# Side-chain requirements of a nanobody directed at a Nocardia PemK/MazF toxin

The target is a PemK/MazF family toxin from a type II toxin-antitoxin system of Nocardia, possibly represented here by a single domain. The site consists mainly of loops, together with part of a helix and a few strand residues.

Target sequence: MKQGEIWEYIHPRPARRDDERTPYRIILSADYLLAAPQNWVLAAPIDRFDPDILVSVTLTEQDPLPGGWVRLDRIATLYRPWLRGPVGQVGEGTLEQIATLLRATFDV

The starting binder is a nanobody of 116 residues: QVQLQESGGGLVQAGGSLRLSCAASGNTSIINAMGWYRQAPGKEREFVAGISGTITKYADSVKGRFTISRDNAKNTVYLQMNSLKPEDTAVYYCAAYSILFRQYYWGQGTQVTVSS

Predicted complex (target, then binder):
């Protein structure tokens, strides 16, 4: 598991009927945190359609799910055993856009 | 504790231009993105434009006509609205979003009216 990979979040509950949401999540945790022996990762959901929010990034043809929308208003801690994948890795341009949106929050 | 103050609304003829301003005050260090939403009578509030760092985003209905910009030194965002149409008539709200607090902050709104 690496930062910027897309994984499928498999919940024990029935699949949702809502077409806006997907089971896909982009991994946001830094690679050194992912190497630690822990079952929690930071990820953001990917919506099927533009959520019309201030903090979203569209996936392009260079990404695994082109036309999907990463929602940075819904970053959550996910249980690693409930993630299946990877589906693929987003491009460097997409990662830089995500970093730009996050950078204003984290003054490190 | 973020306060947003809009200015620059008014009445304009179709094809005209307006420039909206929004000044942020208070704990502005928590803001990840700023932008504009609008609400026409009898409609839901809709996204218009957003800015974070150098990244901008526009609703399809305003692309090529509206430009969002930011003055980082003043914590102020601007919406330059060109080639205005009667369909752009709405109350325009400045918005800010904090990822840390998972919260929107809203201005009071400014009326934009575009006459035929």
């Amino acid at each position: 598991m690496k930062q910027g990979e897309i994984w499928e979040y498999i919940h024990p509950r029935p699949a949702r009927r809502d077409d806006e949401r997907t089971p896909y999540r982009i991994i946001l945790s830094a690679d050194y945190l992912l190497a630690a022996p822990q079952n929690w990762v930071l990820a953001a959901p990917i919506d099927r359609f533009d959520p019309d929010i201030l903090v979203s990034v569209t996936l392009t043809e260079q990404d695994p799910l082109p036309g999907g929308w990463v929602r940075l208003d819904r970053i959550a801690t996910l249980y690693r055993p409930w993630l299946r994948g990877p589906v693929g890795q987003v491009g460097e341009g997409t990662l830089e856009q995500i970093a730009t949106l996050l950078r204003a929050t984290f003054d490190v | 504790q973020v306060q947003l103050q809009e200015s620059g609304g008014g009445l304009v003829q179709a094809g005209g231009s307006l420039r909206l301003s929004c000044a942020a005050s208070g704990n502005t260090s928590i803001i990840n993105a700023m932008g504009w939403y609008r609400q026409a009578p009898g409609k839901e509030r809709e996204f218009v434009a957003g800015i974070s760092g150098t990244i901008t985003k526009y609703a399809d209905s305003v692309k090529g006509r509206f430009t969002i910009s930011r003055d980082n030194a003043k914590n102020t965002v601007y919406l330059q609205m060109n080639s205005l149409k009667p369909e752009d008539t709405a109350v325009y709200y400045c918005a800010a979003y904090s990822i840390l607090f998972r919260q929107y902050y809203w201005g009071q709104g400014t009326q934009v009216t575009v006459s035929s």

Residues are numbered sequentially along each chain, not by an antibody convention. All structures and binding effects described here are computed, and none has been measured.

In the starting design, which is the first lead, binder residues A33, Y37, F47, Y97 and Y104 gather around target L54. In CDR1, N32 hydrogen-bonds to target L101 and T105. In CDR2, S52 and I55 rest on the target helix, and K57 forms a salt bridge with target D50. In CDR3, I99 contacts target V55 and L102, while R102 reaches the backbone of target I75.

## 1. Variant G35T/I99G

With G35T/I99G, the binder is predicted to bind far more weakly than the current lead. In the lead, G35 of CDR1 grazes target L54, and I99 lies against target V55 and L102. The variant has no reliable pose. Glycine removes a hydrophobic side chain and threonine may crowd the interface, but their effects cannot be separated.

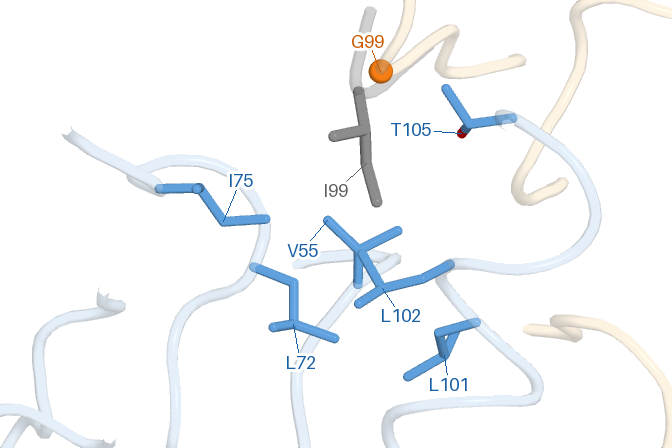
I99G overlaid on the lead's pose, with the old side chain gray, the new residue orange, and target residues including V55 and L102 blue. Each close-up shows one of several predicted models, with close polar atoms joined by dashes; the description keeps to bonds found in a majority of the models.

## 2. Variant S52Y/G53L

In the S52Y/G53L variant, the modelled interaction is greatly weakened. The small CDR2 residues S52 and G53 lie beside L101 and T100 of the target helix, respectively. Two bulky replacements may not fit there, although no dependable pose is available to confirm a clash.

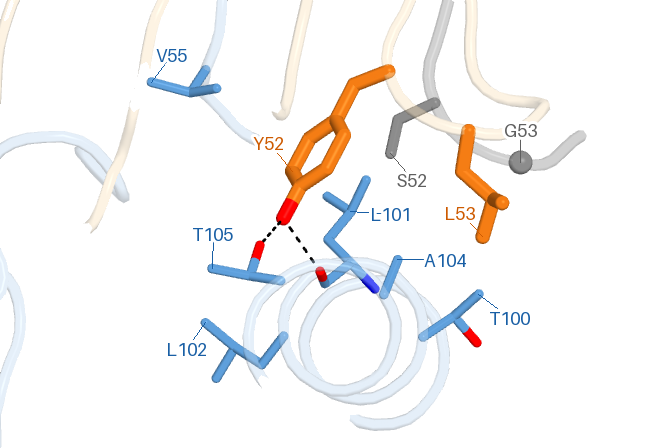
S52Y/G53L beside target T100, L101 and T105.

## 3. Variant Y104W

For Y104W, the computed verdict is a severely impaired binder. Y104 in CDR3 both contacts target L54 and hydrogen-bonds to its backbone. Tryptophan remains aromatic but is larger and lacks the hydroxyl, which may explain why the variant cannot be placed with confidence.

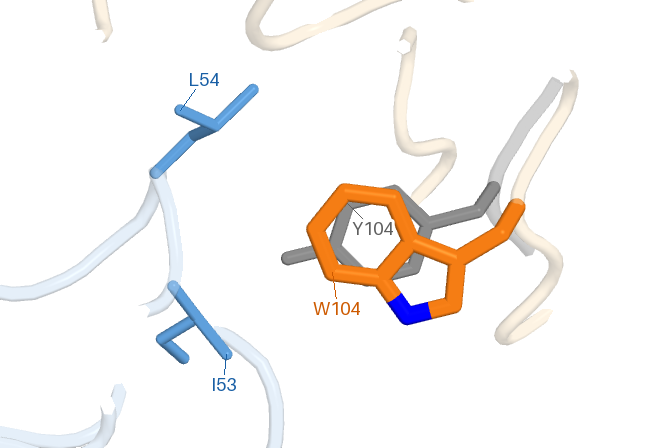
Y104W with target I53 and L54.

## 4. Variant N32D/A96I

The N32D/A96I interface is expected to be far worse than that of the current lead. Binder N32 hydrogen-bonds to target T105 and the backbone of target L101, whereas A96 in CDR3 only brushes target L54. No clear pose emerges. Aspartate cannot donate hydrogen bonds as the amide does, though the added bulk of isoleucine could also be responsible.

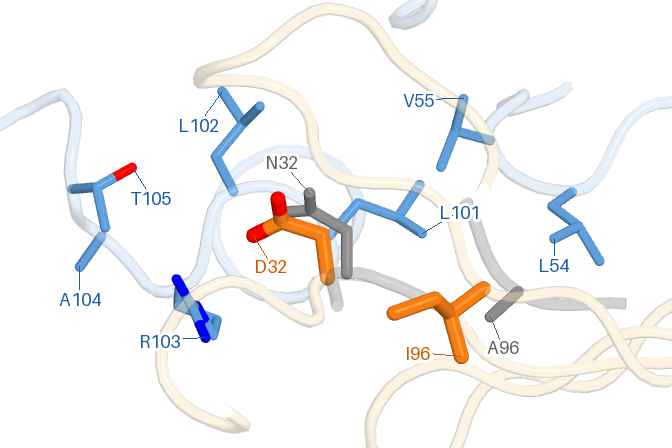
N32D/A96I with target L54, L101 and T105.

## 5. Variant G35N/R102A

The G35N/R102A binder is predicted to bind much more weakly than the current lead. Alanine cannot reproduce a side-chain hydrogen bond from binder R102 to the backbone of target I75, and asparagine adds a polar group near target L54. Either could matter, and the new contacts remain unresolved.

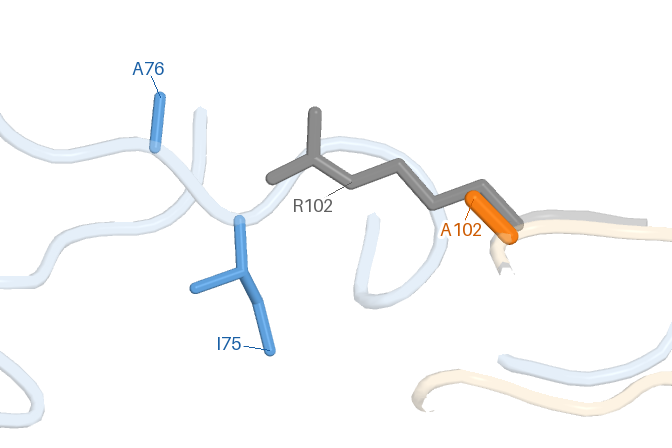
R102A overlaid on the lead's pose, near target I75 and A76.

## 6. Variant A95M/Y97L

In A95M/Y97L, the predicted interaction is sharply weakened. Y97 in CDR3 spans target L54, V55 and D73 and hydrogen-bonds to the last of these through the target backbone, while binder A95 hardly reaches L54. The variant has no convincing pose. Losing the ring and hydroxyl is a plausible cause, but methionine may contribute.

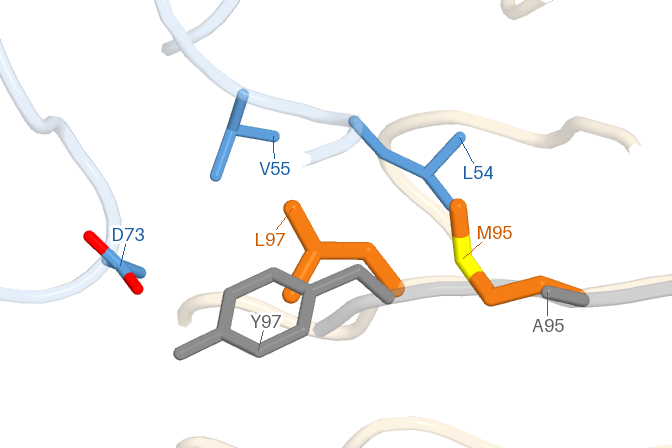
A95M/Y97L overlaid on the lead's pose, with target L54, V55 and D73.

## 7. Variant Y104N

The prediction for Y104N is a greatly impaired binder. Asparagine can form hydrogen bonds, but it is probably too short to replace the tyrosine against target L54, and no reliable pose results. Together with Y104W, this suggests that neither polarity nor aromatic character alone is enough.

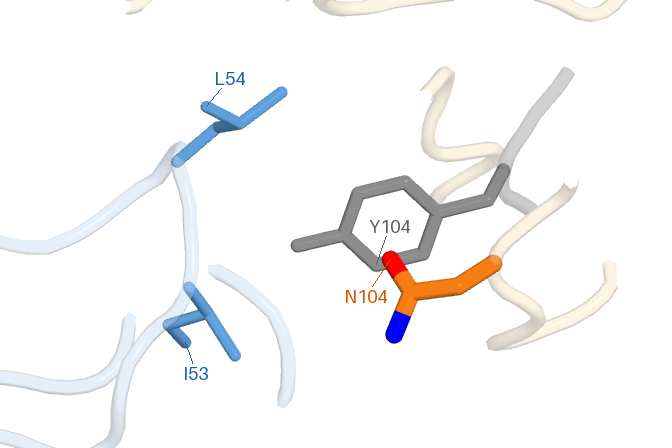
Y104N beside target I53 and L54.

## 8. Variant K57Y

The computed interface for K57Y is far poorer than that of the current lead. Binder K57 pairs with target D50, hydrogen-bonds to target S56 and lies against target W69. The variant's placement is uncertain, but tyrosine cannot form the salt bridge, so a flexible, positively charged side chain appears to suit this position.

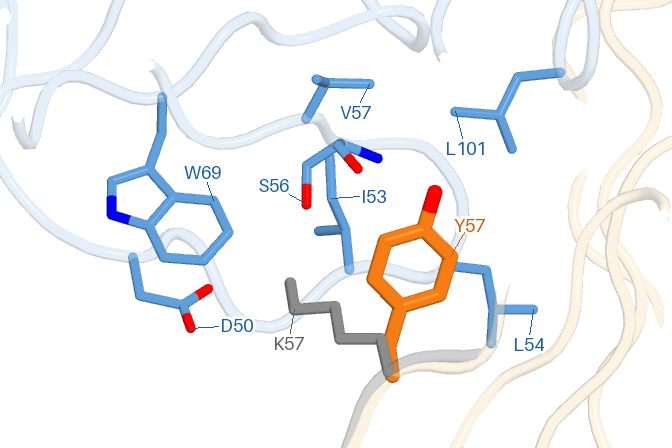
K57Y overlaid on the lead's pose, among target D50, S56 and W69.

## 9. Variant I99V

With I99V, predicted binding is far weaker than in the current lead. Valine is just one carbon smaller than isoleucine, yet the complex loses its well-defined pose. The contact with target V55 and L102 may depend on that extra reach.

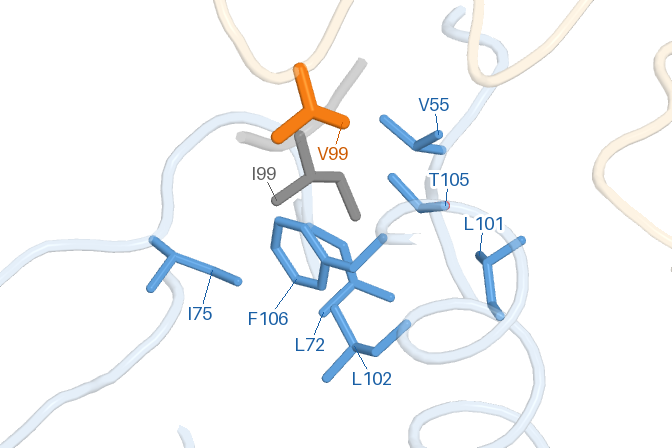
I99V among target V55, L72, I75 and L102.

## 10. Variant S52L/G53L

In S52L/G53L, the modelled interaction is weakened. Binder L52 keeps the contact with target L101 and adds V55, while binder L53 settles against target T100 and L101. Elsewhere, binder N32 loses its bond to the target L101 backbone, binder I55 leaves target T100, and binder I99 exchanges target V55 for T105. The added packing seems to come at the expense of existing contacts. Alongside G53L, leucine at position 52 is nevertheless less damaging than tyrosine.

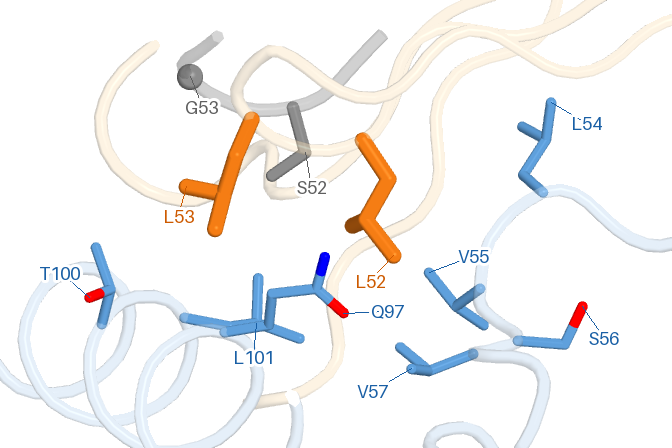
S52L/G53L with target V55, T100 and L101.

## 11. Variant L100F/Y104W

For L100F/Y104W, the computed verdict is a heavily impaired binder. L100 in CDR3 only skims target T105, whereas binder Y104 engages target L54, and the variant lacks a trustworthy pose. Y104W is already damaging alone, and phenylalanine does not rescue it.

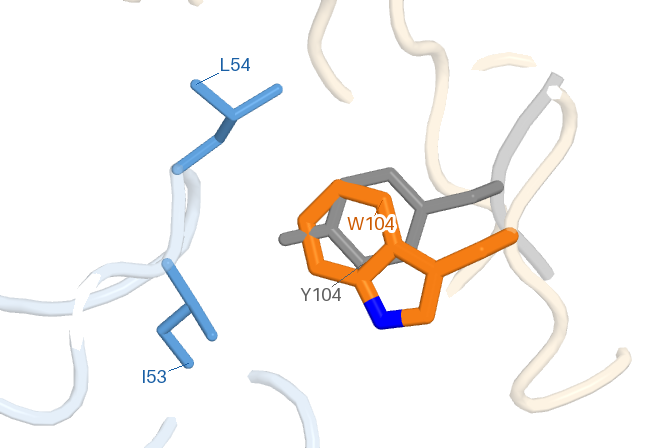
The Y104W edit next to target I53 and L54.

## 12. Variant A33R

The A33R interface is expected to be worse than that of the current lead. A33 in CDR1 sits against target L54, but arginine makes no stable target contact, and the binder adopts a different pose. A long, charged side chain probably cannot occupy this small hydrophobic space.

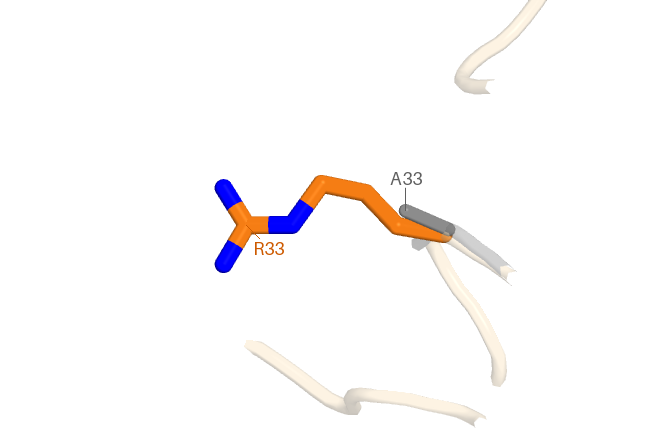
A33R with the earlier binder overlaid on the new pose, where no target residue is near enough to be drawn.

## 13. Variant S52G/T54D

The S52G/T54D binder is predicted to bind more strongly than the current lead. The contact between binder S52 and target L101 gives way to a glancing approach of glycine to target T100 and L101. Binder D54 just reaches target T100, whereas threonine had no lasting contact. These marginal contacts do not explain the gain. Glycine may let CDR2 relax beside the helix, but neither edit is tested alone. Both are carried forward in the new lead.

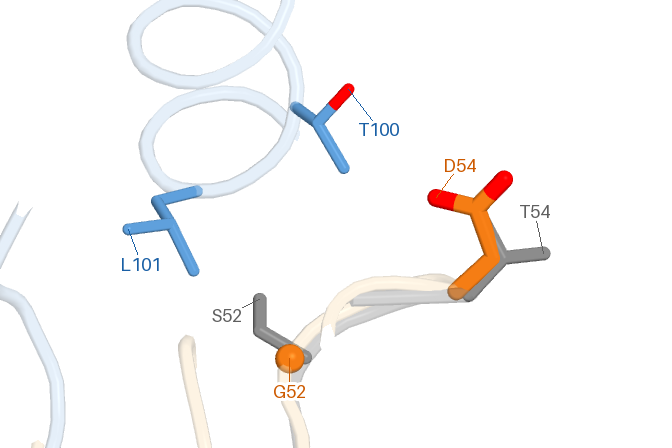
S52G/T54D beside target T100 and L101.

## 14. Variant Y97R

In Y97R, the predicted interaction is greatly weakened. The lead's tyrosine lies across target L54, V55 and D73, while the variant has no dependable pose. Arginine could in principle pair with that aspartate, but the result suggests that covering the neighbouring hydrophobic residues matters more.

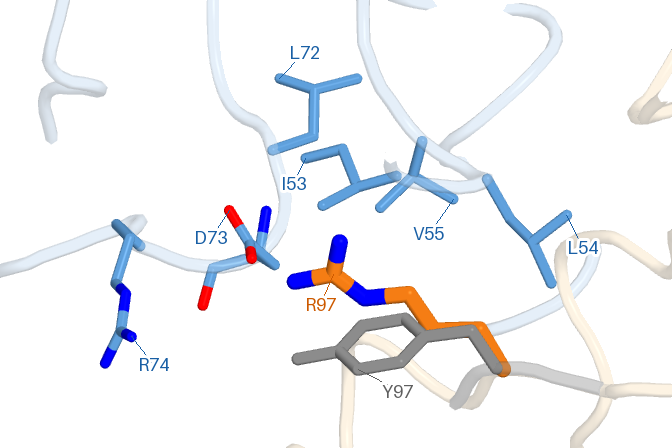
Y97R overlaid on the lead's pose, near target L54, V55 and D73.

## 15. Variant M34V

For M34V, the computed verdict is an improved binder. M34 in CDR1 only grazes target L54, whereas valine contacts target F106, as do binder framework residues A24 and V77 for the first time. The shorter, branched side chain may open a hydrophobic recess for the phenyl ring. M34V joins S52G/T54D in the current lead.

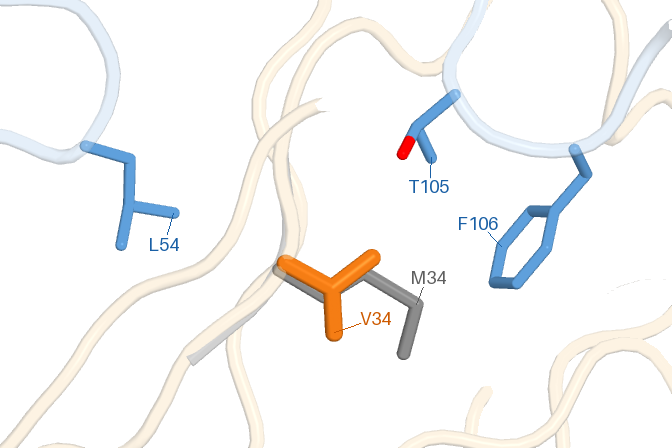
M34V with target L54, T105 and F106.

## 16. Variant I99L/Y104N

The modelled I99L/Y104N interface is far worse than that of the current lead. The edits alter the side chains that meet target V55 and L102 and target L54, respectively, and no clear pose remains. Because Y104N was very harmful alone, the result says little about leucine.

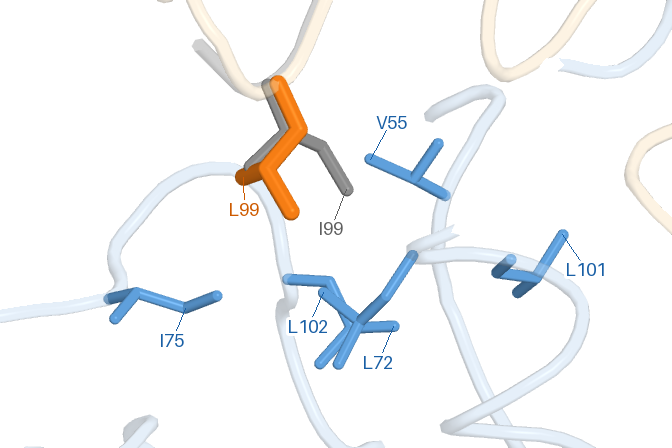
I99L overlaid on the lead's pose, among target V55, I75 and L102.

## 17. Variant I31L

With I31L, the binder is expected to bind far more weakly than the current lead. I31 in CDR1 shares a backbone-to-backbone hydrogen bond with target T105, and the variant cannot be reliably placed. Leucine has the same backbone groups, so this contact does not explain the loss. The altered branching may change the loop's shape.

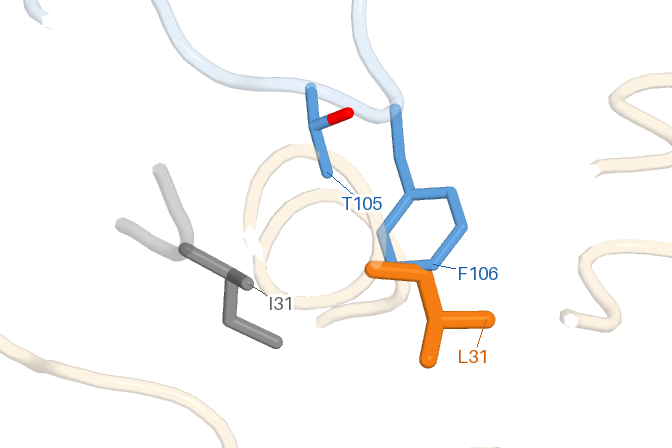
I31L overlaid on the lead's pose, beside target T105 and F106.

## 18. Variant I99F

In I99F, the computed interaction is weakened. Phenylalanine retains the contact with target L102 but trades target V55 for I75. Binder F47 gains target I53, while binder Y97 loses target L54. The ring seems to fit this hydrophobic patch only by disturbing the adjacent packing.

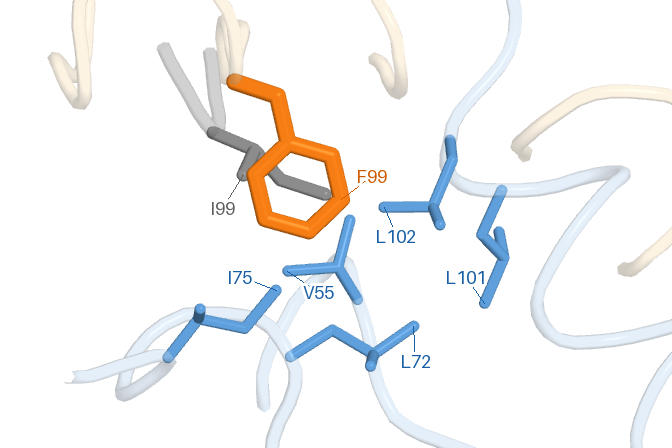
I99F among target V55, I75 and L102.

## 19. Variant A96L/Y104F

The prediction for A96L/Y104F is a severely impaired binder. Binder position 96 loses its faint contact with target L54, and position 104 moves from target L54 to I53 as the pose shifts. Binder N32 and A33 gain target A104, and binder F47 gains target I53. However, binder A24 leaves target F106, and the hydrogen bonds from binder I31 and N32 to target T105 and L101 disappear. Either the missing hydroxyl or the larger leucine could drive this displacement.

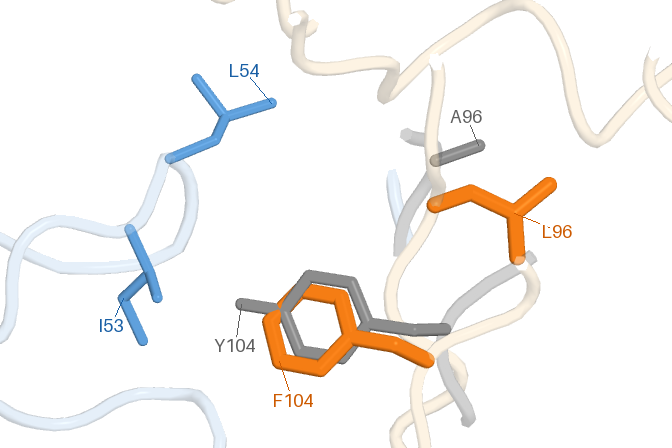
A96L/Y104F with target I53 and L54.

## What this target wants from a binder

The best design carries M34V/S52G/T54D. It is predicted to bind far better than the starting nanobody, and its interface is modelled with confidence.

Final sequence: QVQLQESGGGLVQAGGSLRLSCAASGNTSIINAVGWYRQAPGKEREFVAGIGGDITKYADSVKGRFTISRDNAKNTVYLQMNSLKPEDTAVYYCAAYSILFRQYYWGQGTQVTVSS

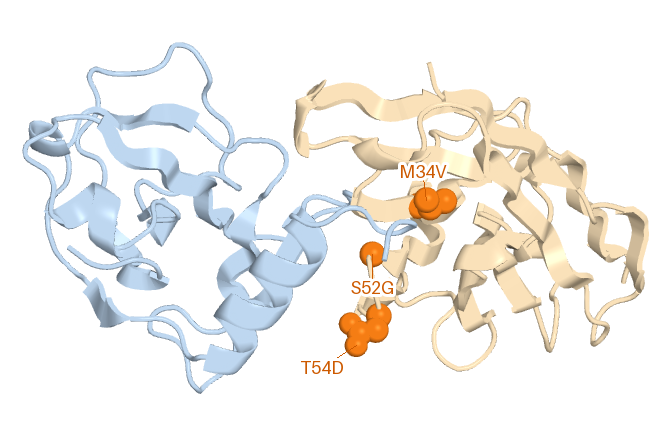
The final complex, with the target pale blue, the binder pale orange and the M34V/S52G/T54D edits as orange spheres.

The predictions favor a binder that encloses target L54 with a small A33 and tyrosines at 37, 97 and 104. Beside this cluster, they favor isoleucine at binder position 99 for target V55 and L102, and lysine at 57 for target D50, S56 and W69.

Near the target's C-terminus, they favor keeping binder I31 and N32, which hydrogen-bond to the target backbone, and placing a compact valine at 34. Target F106 then rests among binder A24, V34, N72, N75 and V77, while binder G53, R70 and N72 hydrogen-bond to target T105. Against the helix, the preferred CDR2 combination is G52, G53 and D54.

The predictions disfavor paired bulky residues at binder positions 52 and 53, arginine at 33 or 97, and tyrosine at 57. Even conservative edits such as I31L, I99V and Y104W carry large predicted penalties, which suggests that this site selects for side-chain shape as well as chemical class.